Engineer: The target is a cytoplasmic protein from Gammaproteobacteria, or possibly one domain of it: MTSKISEIYRYSSQHRTLLQQSERCGCFYCLETFAYSEIEDWCDNEQTAICPYCGIDAVLGSAAVEEFSPELLQAMQAVYFG

The starting nanobody, numbered sequentially along its chain, is: EVQLVESGGGLVQTGDSLRLSCAASGSTSGISIMAWFRQAPGKQRELVARVTRDGDTRYADFAKVRFTISRDTAKQTVYLQMSSLRPEDTAVYYCAVFTSYGPYWGQGTQVTVSS

This is the structural model for those sequences.
Amino acid sequence: MTSKISEIYRYSSQHRTLLQQSERCGCFYCLETFAYSEIEDWCDNEQTAICPYCGIDAVLGSAAVEEFSPELLQAMQAVYFG
Amino acid sequence: EVQLVESGGGLVQTGDSLRLSCAASGSTSGISIMAWFRQAPGKQRELVARVTRDGDTRYADFAKVRFTISRDTAKQTVYLQMSSLRPEDTAVYYCAVFTSYGPYWGQGTQVTVSS
């Protein structure tokens, strides 16, 4: 379980193309979800999203996982921010 | 691949100021965002402020007036200037970055504000 979350974490940076393919994006610090079009700020040469709600680069796109869910974001929050 | 070392914490009185420092070393060329978080006993870590490589800043509401984040990219160091400290600012303050391999956290520096 922990190793699977750590592999998912790798999709939280340099991921603009993956986010463009995602129906939903979510932040695993503040737990808000949003569409790609709501993302206004980027870092890492415009390739890593900054959450439009909290300003942290902890964004995951639904295309990165088979089951994108509030439970996944909460699990990642607990592991990385707990 | 990134090591973060905080310093500058201590015991101070209400109304005092402190300046925290965090030096990053290792594979630092790809760091775009450096942040300060804090964690009081029994609470979750909460964002205080973050700064981008270009100098854009964002603050939590409680920090907007009293705290200033800044970054010296040449030294790979981020600072948090805290003014008008209050007992509710008592916490361990952590420096953080996030990369493809995980978040990297410093060890934390204790700030204790007595009345």
């Amino acid at each position: 379980m922990t190793s699977k979350i750590s592999e998912i974490y790798r999709y939280s940076s340099q991921h603009r193309t993956l986010l463009q393919q995602s129906e939903r994006c979510g932040c695993f610090y503040c737990l808000e979800t949003f569409a790609y079009s709501e993302i206004e700020d980027w870092c890492d040469n415009e390739q890593t999203a900054i959450c439009p709600y909290c300003g942290i680069d902890a964004v995951l796109g639904s295309a990165a996982v088979e089951e994108f869910s509030p439970e996944l974001l909460q699990a990642m929050q607990a592991v990385y921010f707990g | 691949e990134v090591q973060l070392v905080e310093s500058g914490g201590g015991l101070v009185q209400t109304g005092d100021s402190l300046r925290l420092s965090c030096a990053a070393s290792g594979s630092t060329s790809g760091i775009s965002i450096m942040a300060w978080f804090r964690q009081a006993p029994g609470k979750q870590r909460e964002l205080v402020a973050r700064v981008t490589r270009d100098g854009d800043t964002r603050y939590a509401d409680f920090a907007k007036v009293r705290f200033t984040i800044s970054r010296d990219t040449a030294k790979q160091t981020v600072y948090l200037q805290m003014s008008s400290l209050r007992p509710e600012d008592t916490a361990v303050y952590y420096c953080a970055v996030f990369t493809s391999y995980g978040p990297y956290w410093g060890q934390g520096t204790q700030v204790t504000v007595s009345s």

Analyst: Every structure and binding effect here is a computed estimate, not a measurement.

Engineer: For binding to the target, is the nanobody's P103T edit an upgrade or a downgrade?

Analyst: A predicted downgrade. P103, in CDR3, rests against the target's Y9 and Y80, whereas the threonine variant has no reliable pose. Proline's ring probably suits those aromatic neighbours while stiffening the loop.

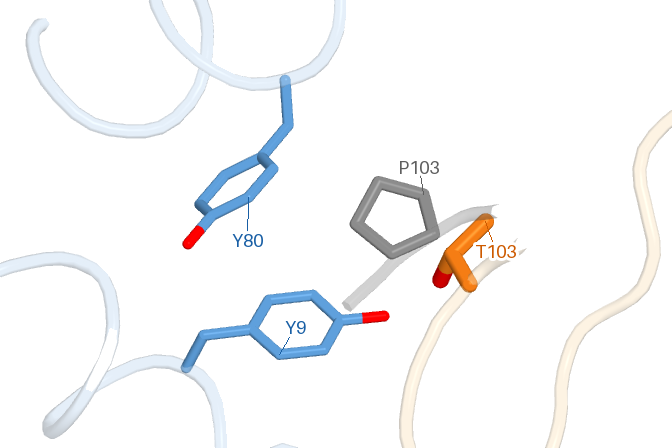
P103T laid onto the parent's pose by target Y9 and Y80, with the old side chain gray, the new one orange and target residues blue. Throughout, dashed lines are the polar contacts of just the one model drawn; the text goes by what most predictions agree on, which may be fewer bonds.

Engineer: Is it true that Y101K would leave binding unaffected?

Analyst: Yes, essentially unaffected in the prediction. This CDR3 tyrosine only grazes the target's Y9 and R10, and lysine still grazes Y9, so there seems little to lose.

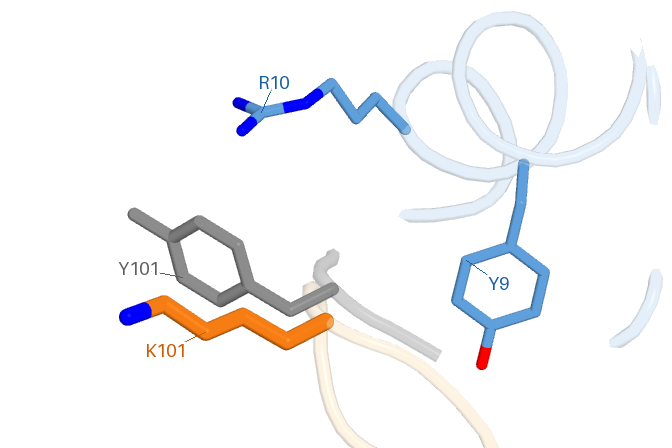
Y101K with target Y9 and R10.

Engineer: Up, down, or flat: how does R50A affect binding?

Analyst: Predicted sharply down. R50, in CDR2, hydrogen-bonds to the backbone of target G55 and lies against G55 and I56. Alanine lacks both the reach and the donor group, which may explain why no dependable pose emerges.

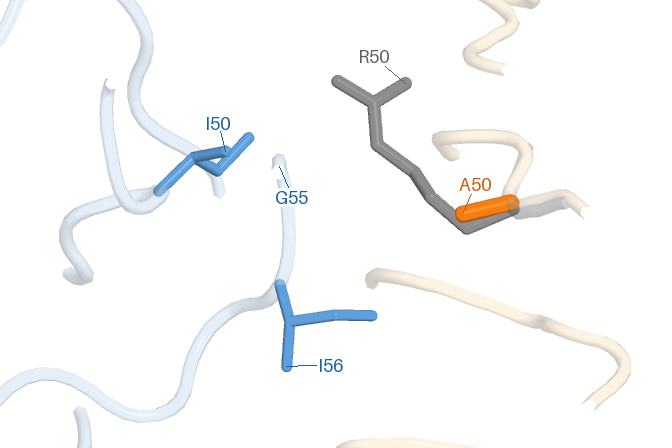
R50A laid onto the parent's pose, with target I50, G55 and I56.

Engineer: Is G102L an upgrade or a downgrade?

Analyst: A large predicted downgrade. G102 in CDR3 only brushes target Y9, yet with leucine the binder's placement becomes uncertain. The loop may need glycine's small size or its backbone freedom.

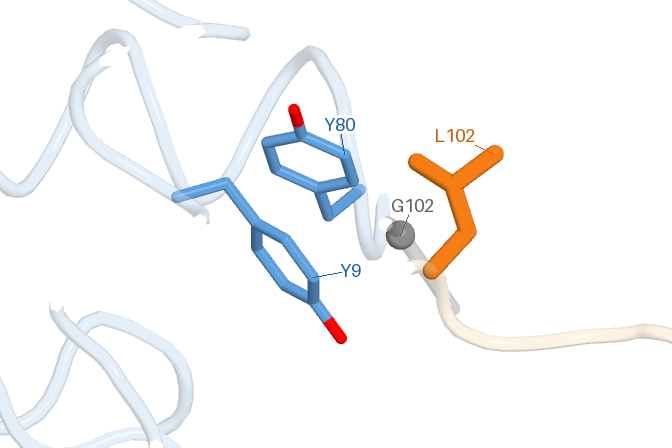
G102L with target Y9 and Y80.

Engineer: Would S100I leave binding unaffected?

Analyst: No, binding is expected to drop. This CDR3 serine lightly touches the target's Y9, R10 and S13, and the isoleucine variant has no convincing pose. A larger, greasy side chain may be ill suited to that polar spot.

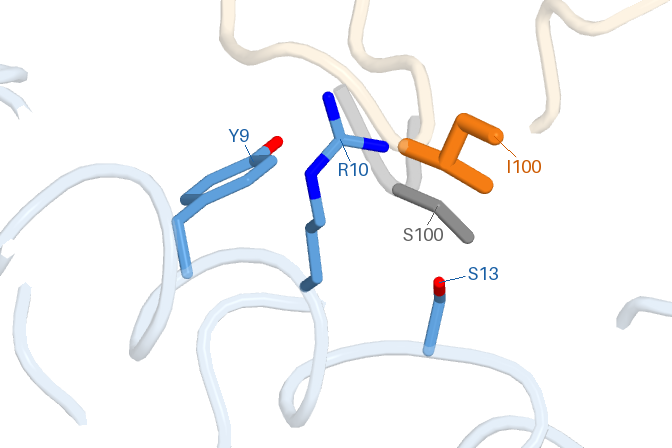
S100I with target Y9, R10 and S13.

Engineer: Up, down, or flat for R53E?

Analyst: Up, by prediction, so R53E enters the parent sequence. Neither arginine nor glutamate makes a lasting target contact from this CDR2 position, so the contacts don't explain why reversing the charge helps.

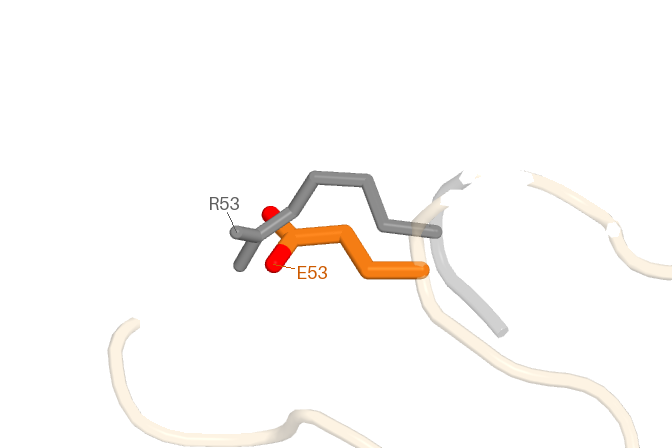
R53E, with no target residue close enough to draw.

Engineer: On that new parent, is Y101K an upgrade or a downgrade?

Analyst: Neither; a sideways move in the prediction. Lysine again keeps the faint touch on target Y9 and loses the one on R10. A hydrogen bond this parent makes from binder S100 to target S13 also disappears, at no evident cost.

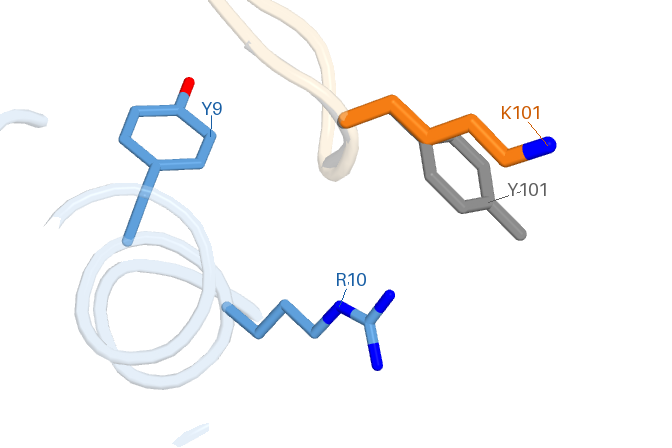
Y101K with target Y9 and R10.

Engineer: Is it true that F98L would leave binding unaffected?

Analyst: No, predicted binding falls steeply. F98, in CDR3, sits against the target's I56, D57 and F81, and with leucine the complex cannot be placed with confidence. Leucine may fail to reproduce the ring's fit while offering nothing polar to D57 in return.

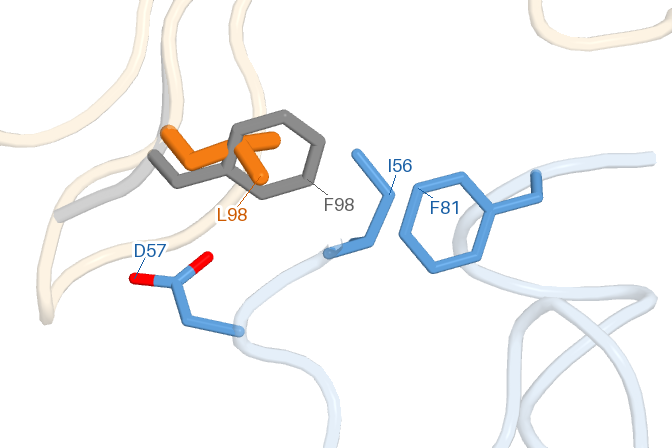
F98L with target I56, D57 and F81.

Engineer: Up, down, or flat for R58Q?

Analyst: Predicted flat. In CDR2, R58 hydrogen-bonds to the backbone of target Y53 and leans on C54 and G55. Glutamine gives those up but bonds to the backbone of C54, which perhaps compensates. The parent keeps R58.

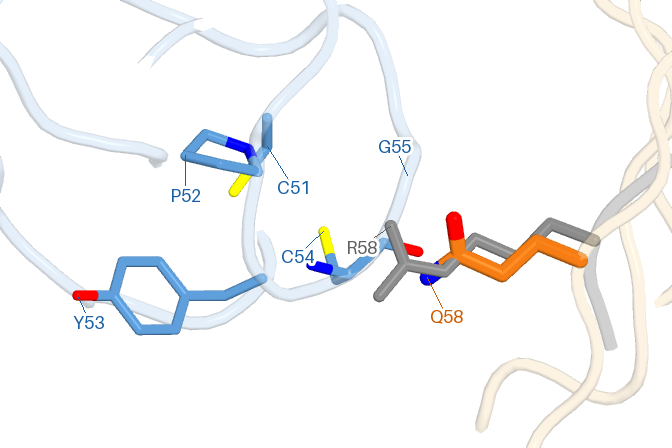
R58Q with the target stretch from C51 to G55.

Engineer: Is S32V an upgrade or a downgrade?

Analyst: A severe predicted downgrade. S32, in CDR1, touches target C43 and hydrogen-bonds to D57, while the valine variant has no trustworthy pose. Valine cannot make that bond and probably leaves the carboxylate facing a nonpolar group.

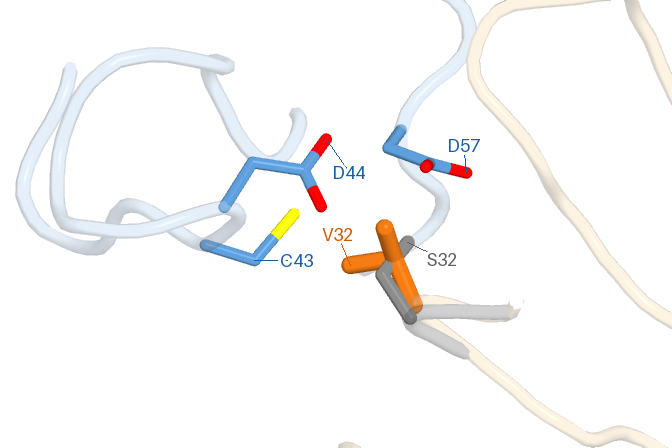
S32V laid onto the parent's pose, with target C43, D44 and D57.

Engineer: Would S100T leave binding unaffected?

Analyst: Yes, the computed binding hardly moves. Threonine preserves serine's hydrogen bond to target S13, and binder S32 gains one to target D44. Since isoleucine fares worse, the hydroxyl or the smaller size seems to matter here. S100 stays.

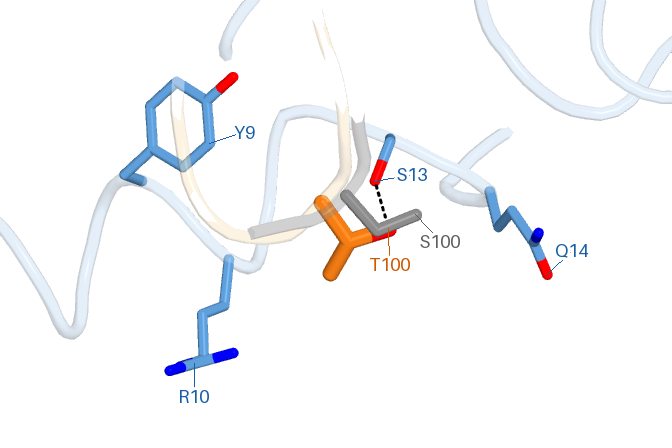
S100T with target Y9, R10, S13 and Q14.

Engineer: Up, down, or flat for S32R?

Analyst: Predicted up, and S32R joins R53E in the parent sequence. Serine offers target D57 a hydrogen bond; arginine forms salt bridges with both D44 and D57 and lies along C43, D44 and T48. Binder I33 loses contact with target I50, but the positive charge between two acids likely outweighs that.

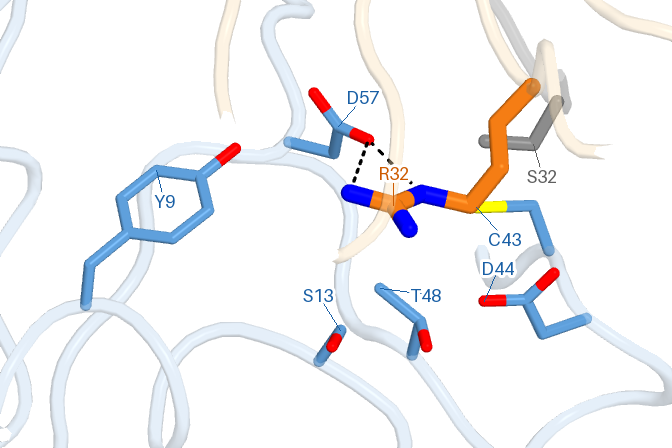
S32R with target residues including C43, D44, T48 and D57.

Engineer: Is R50H an upgrade or a downgrade?

Analyst: A large downgrade, as modelled. Histidine retains arginine's contacts with target G55 and I56 and even adds a hydrogen bond to the C54 backbone, though binder R32 slips off target T48. Those changes hardly account for the drop; arginine's length or charge may be what counts.

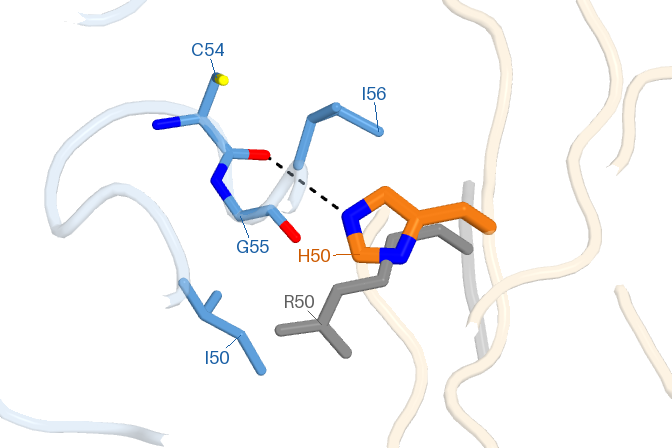
R50H with target I50, C54, G55 and I56.

Engineer: Is it true that Y101H would leave binding unaffected?

Analyst: Yes, no real change is expected. Histidine skims target Y9 just as tyrosine does, which fits a position on the edge of the interface.

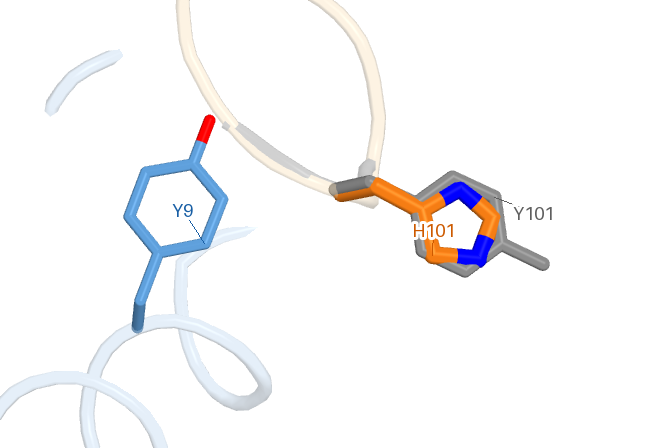
Y101H with target Y9.

Engineer: Up, down, or flat for R50N?

Analyst: Far down in the prediction. Asparagine still touches target I56, but it loses G55 and bonds to the C54 backbone instead. Binder R58 leaves target Y53 and C54 for a salt bridge with D41. A short, neutral side chain apparently cannot stand in for R50.

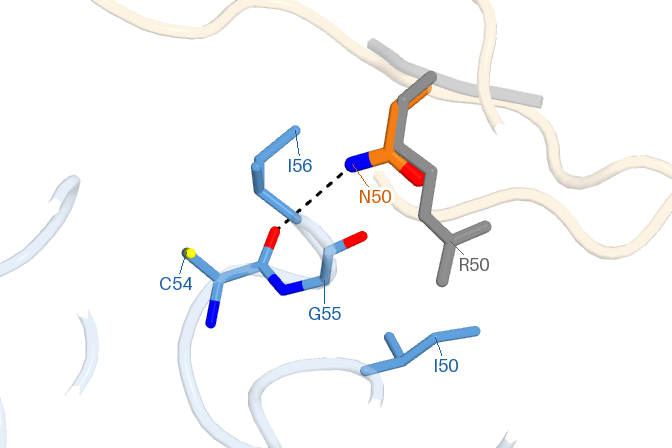
R50N with target I50, C54, G55 and I56.

Engineer: Is G102E an upgrade or a downgrade?

Analyst: A major predicted downgrade. Glutamate, like glycine, makes only glancing contact with target Y9, so the contacts give no reason. With both greasy and charged replacements faring badly, the loop's shape plausibly depends on glycine.

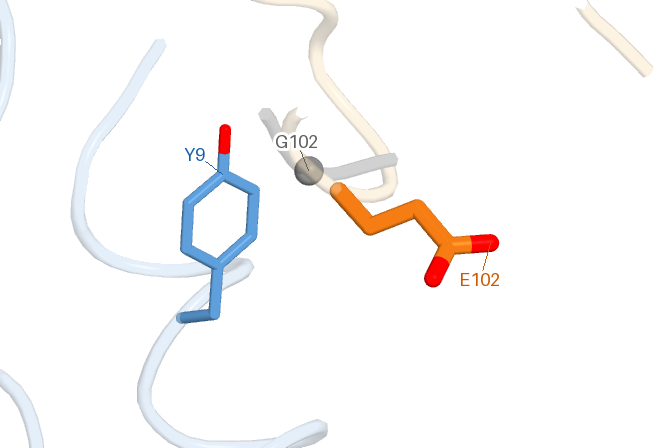
G102E with target Y9.

Engineer: Would F98T leave binding unaffected?

Analyst: No, binding is predicted to rise, and F98T is added to the parent sequence. Threonine gives up the ring's packing against target I56 and F81, but stays against D57 and hydrogen-bonds to it. That polar partnership, which leucine cannot offer, may explain the gain, although leucine's result comes from a parent without R32.

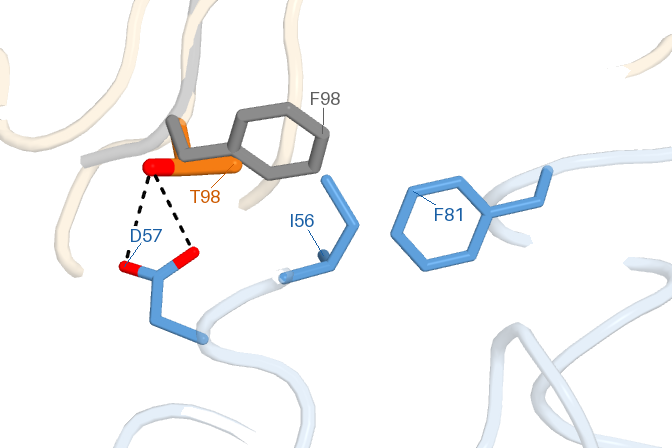
F98T with target I56, D57 and F81.

Engineer: Up, down, or flat for Y101F?

Analyst: Flat, as computed. The slight contact with target Y9 survives removal of the hydroxyl, which seems dispensable. The parent keeps Y101.

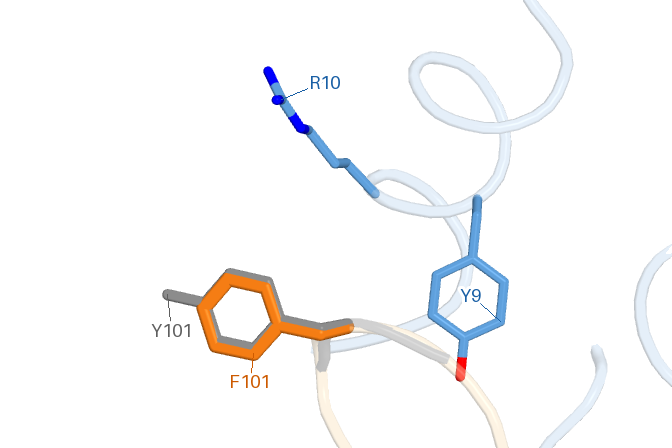
Y101F with target Y9 and R10.

Engineer: With T98 in place, is R50H an upgrade or a downgrade?

Analyst: Again a large predicted downgrade. Histidine keeps the contacts with target G55 and I56 and adds the C54 backbone bond. Binder R32 gains packing on target D57 and binder R58 a salt bridge to target D41, while binder F37 loses target F81. The added contacts apparently don't replace what arginine supplies.

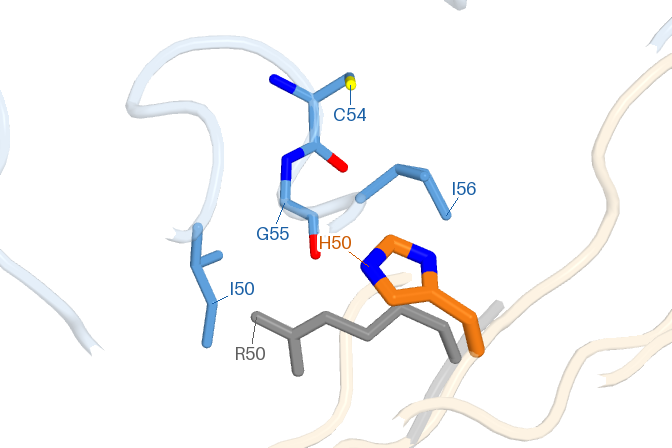
R50H with target I50, C54, G55 and I56.

Engineer: Which design comes out best overall?

Analyst: S32R/R53E/F98T, which has a confidently modelled interface and is predicted to bind far better than the start: EVQLVESGGGLVQTGDSLRLSCAASGSTSGIRIMAWFRQAPGKQRELVARVTEDGDTRYADFAKVRFTISRDTAKQTVYLQMSSLRPEDTAVYYCAVTTSYGPYWGQGTQVTVSS

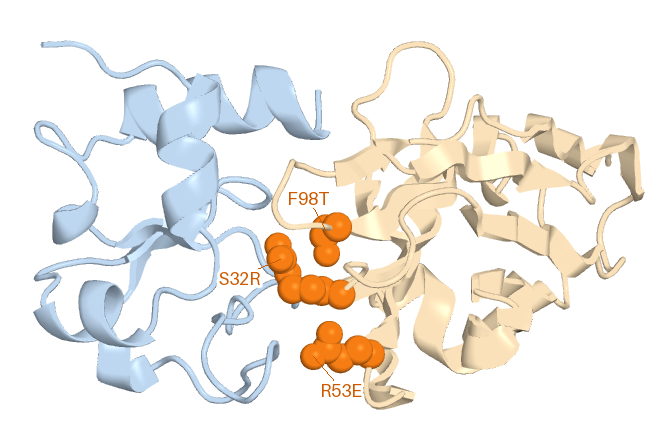
The whole final complex, target pale blue and binder pale orange, with side chains that differ from the start as orange spheres.

Engineer: What does this target want from a binder?

Analyst: The predictions favor polar partners for its acidic residues: arginine at binder position 32, bridging target D44 and D57, and threonine at 98, bonding to D57. They favor keeping binder R50 against target G55 and I56, with arginine or glutamine at 58 bonding to the nearby target backbone. Glutamate is preferred to arginine at binder position 53, for unclear reasons: in the final model it touches target C43 and bonds to the D44 backbone, but also sits near D44's like charge.

The target's aromatic residues meet nonpolar partners. Binder P103 lies against target Y9 and Y80, while binder T99 and G102 make backbone hydrogen bonds to Y9. The framework's F37, L47 and W105, never varied here, together cover target Y29, I56 and F81.

Binder position 101 tolerates varied chemistry, and 100 suits serine or threonine. The predictions argue against shortening R50, replacing G102, putting threonine at 103, or placing valine at 32, leucine at 98 or isoleucine at 100.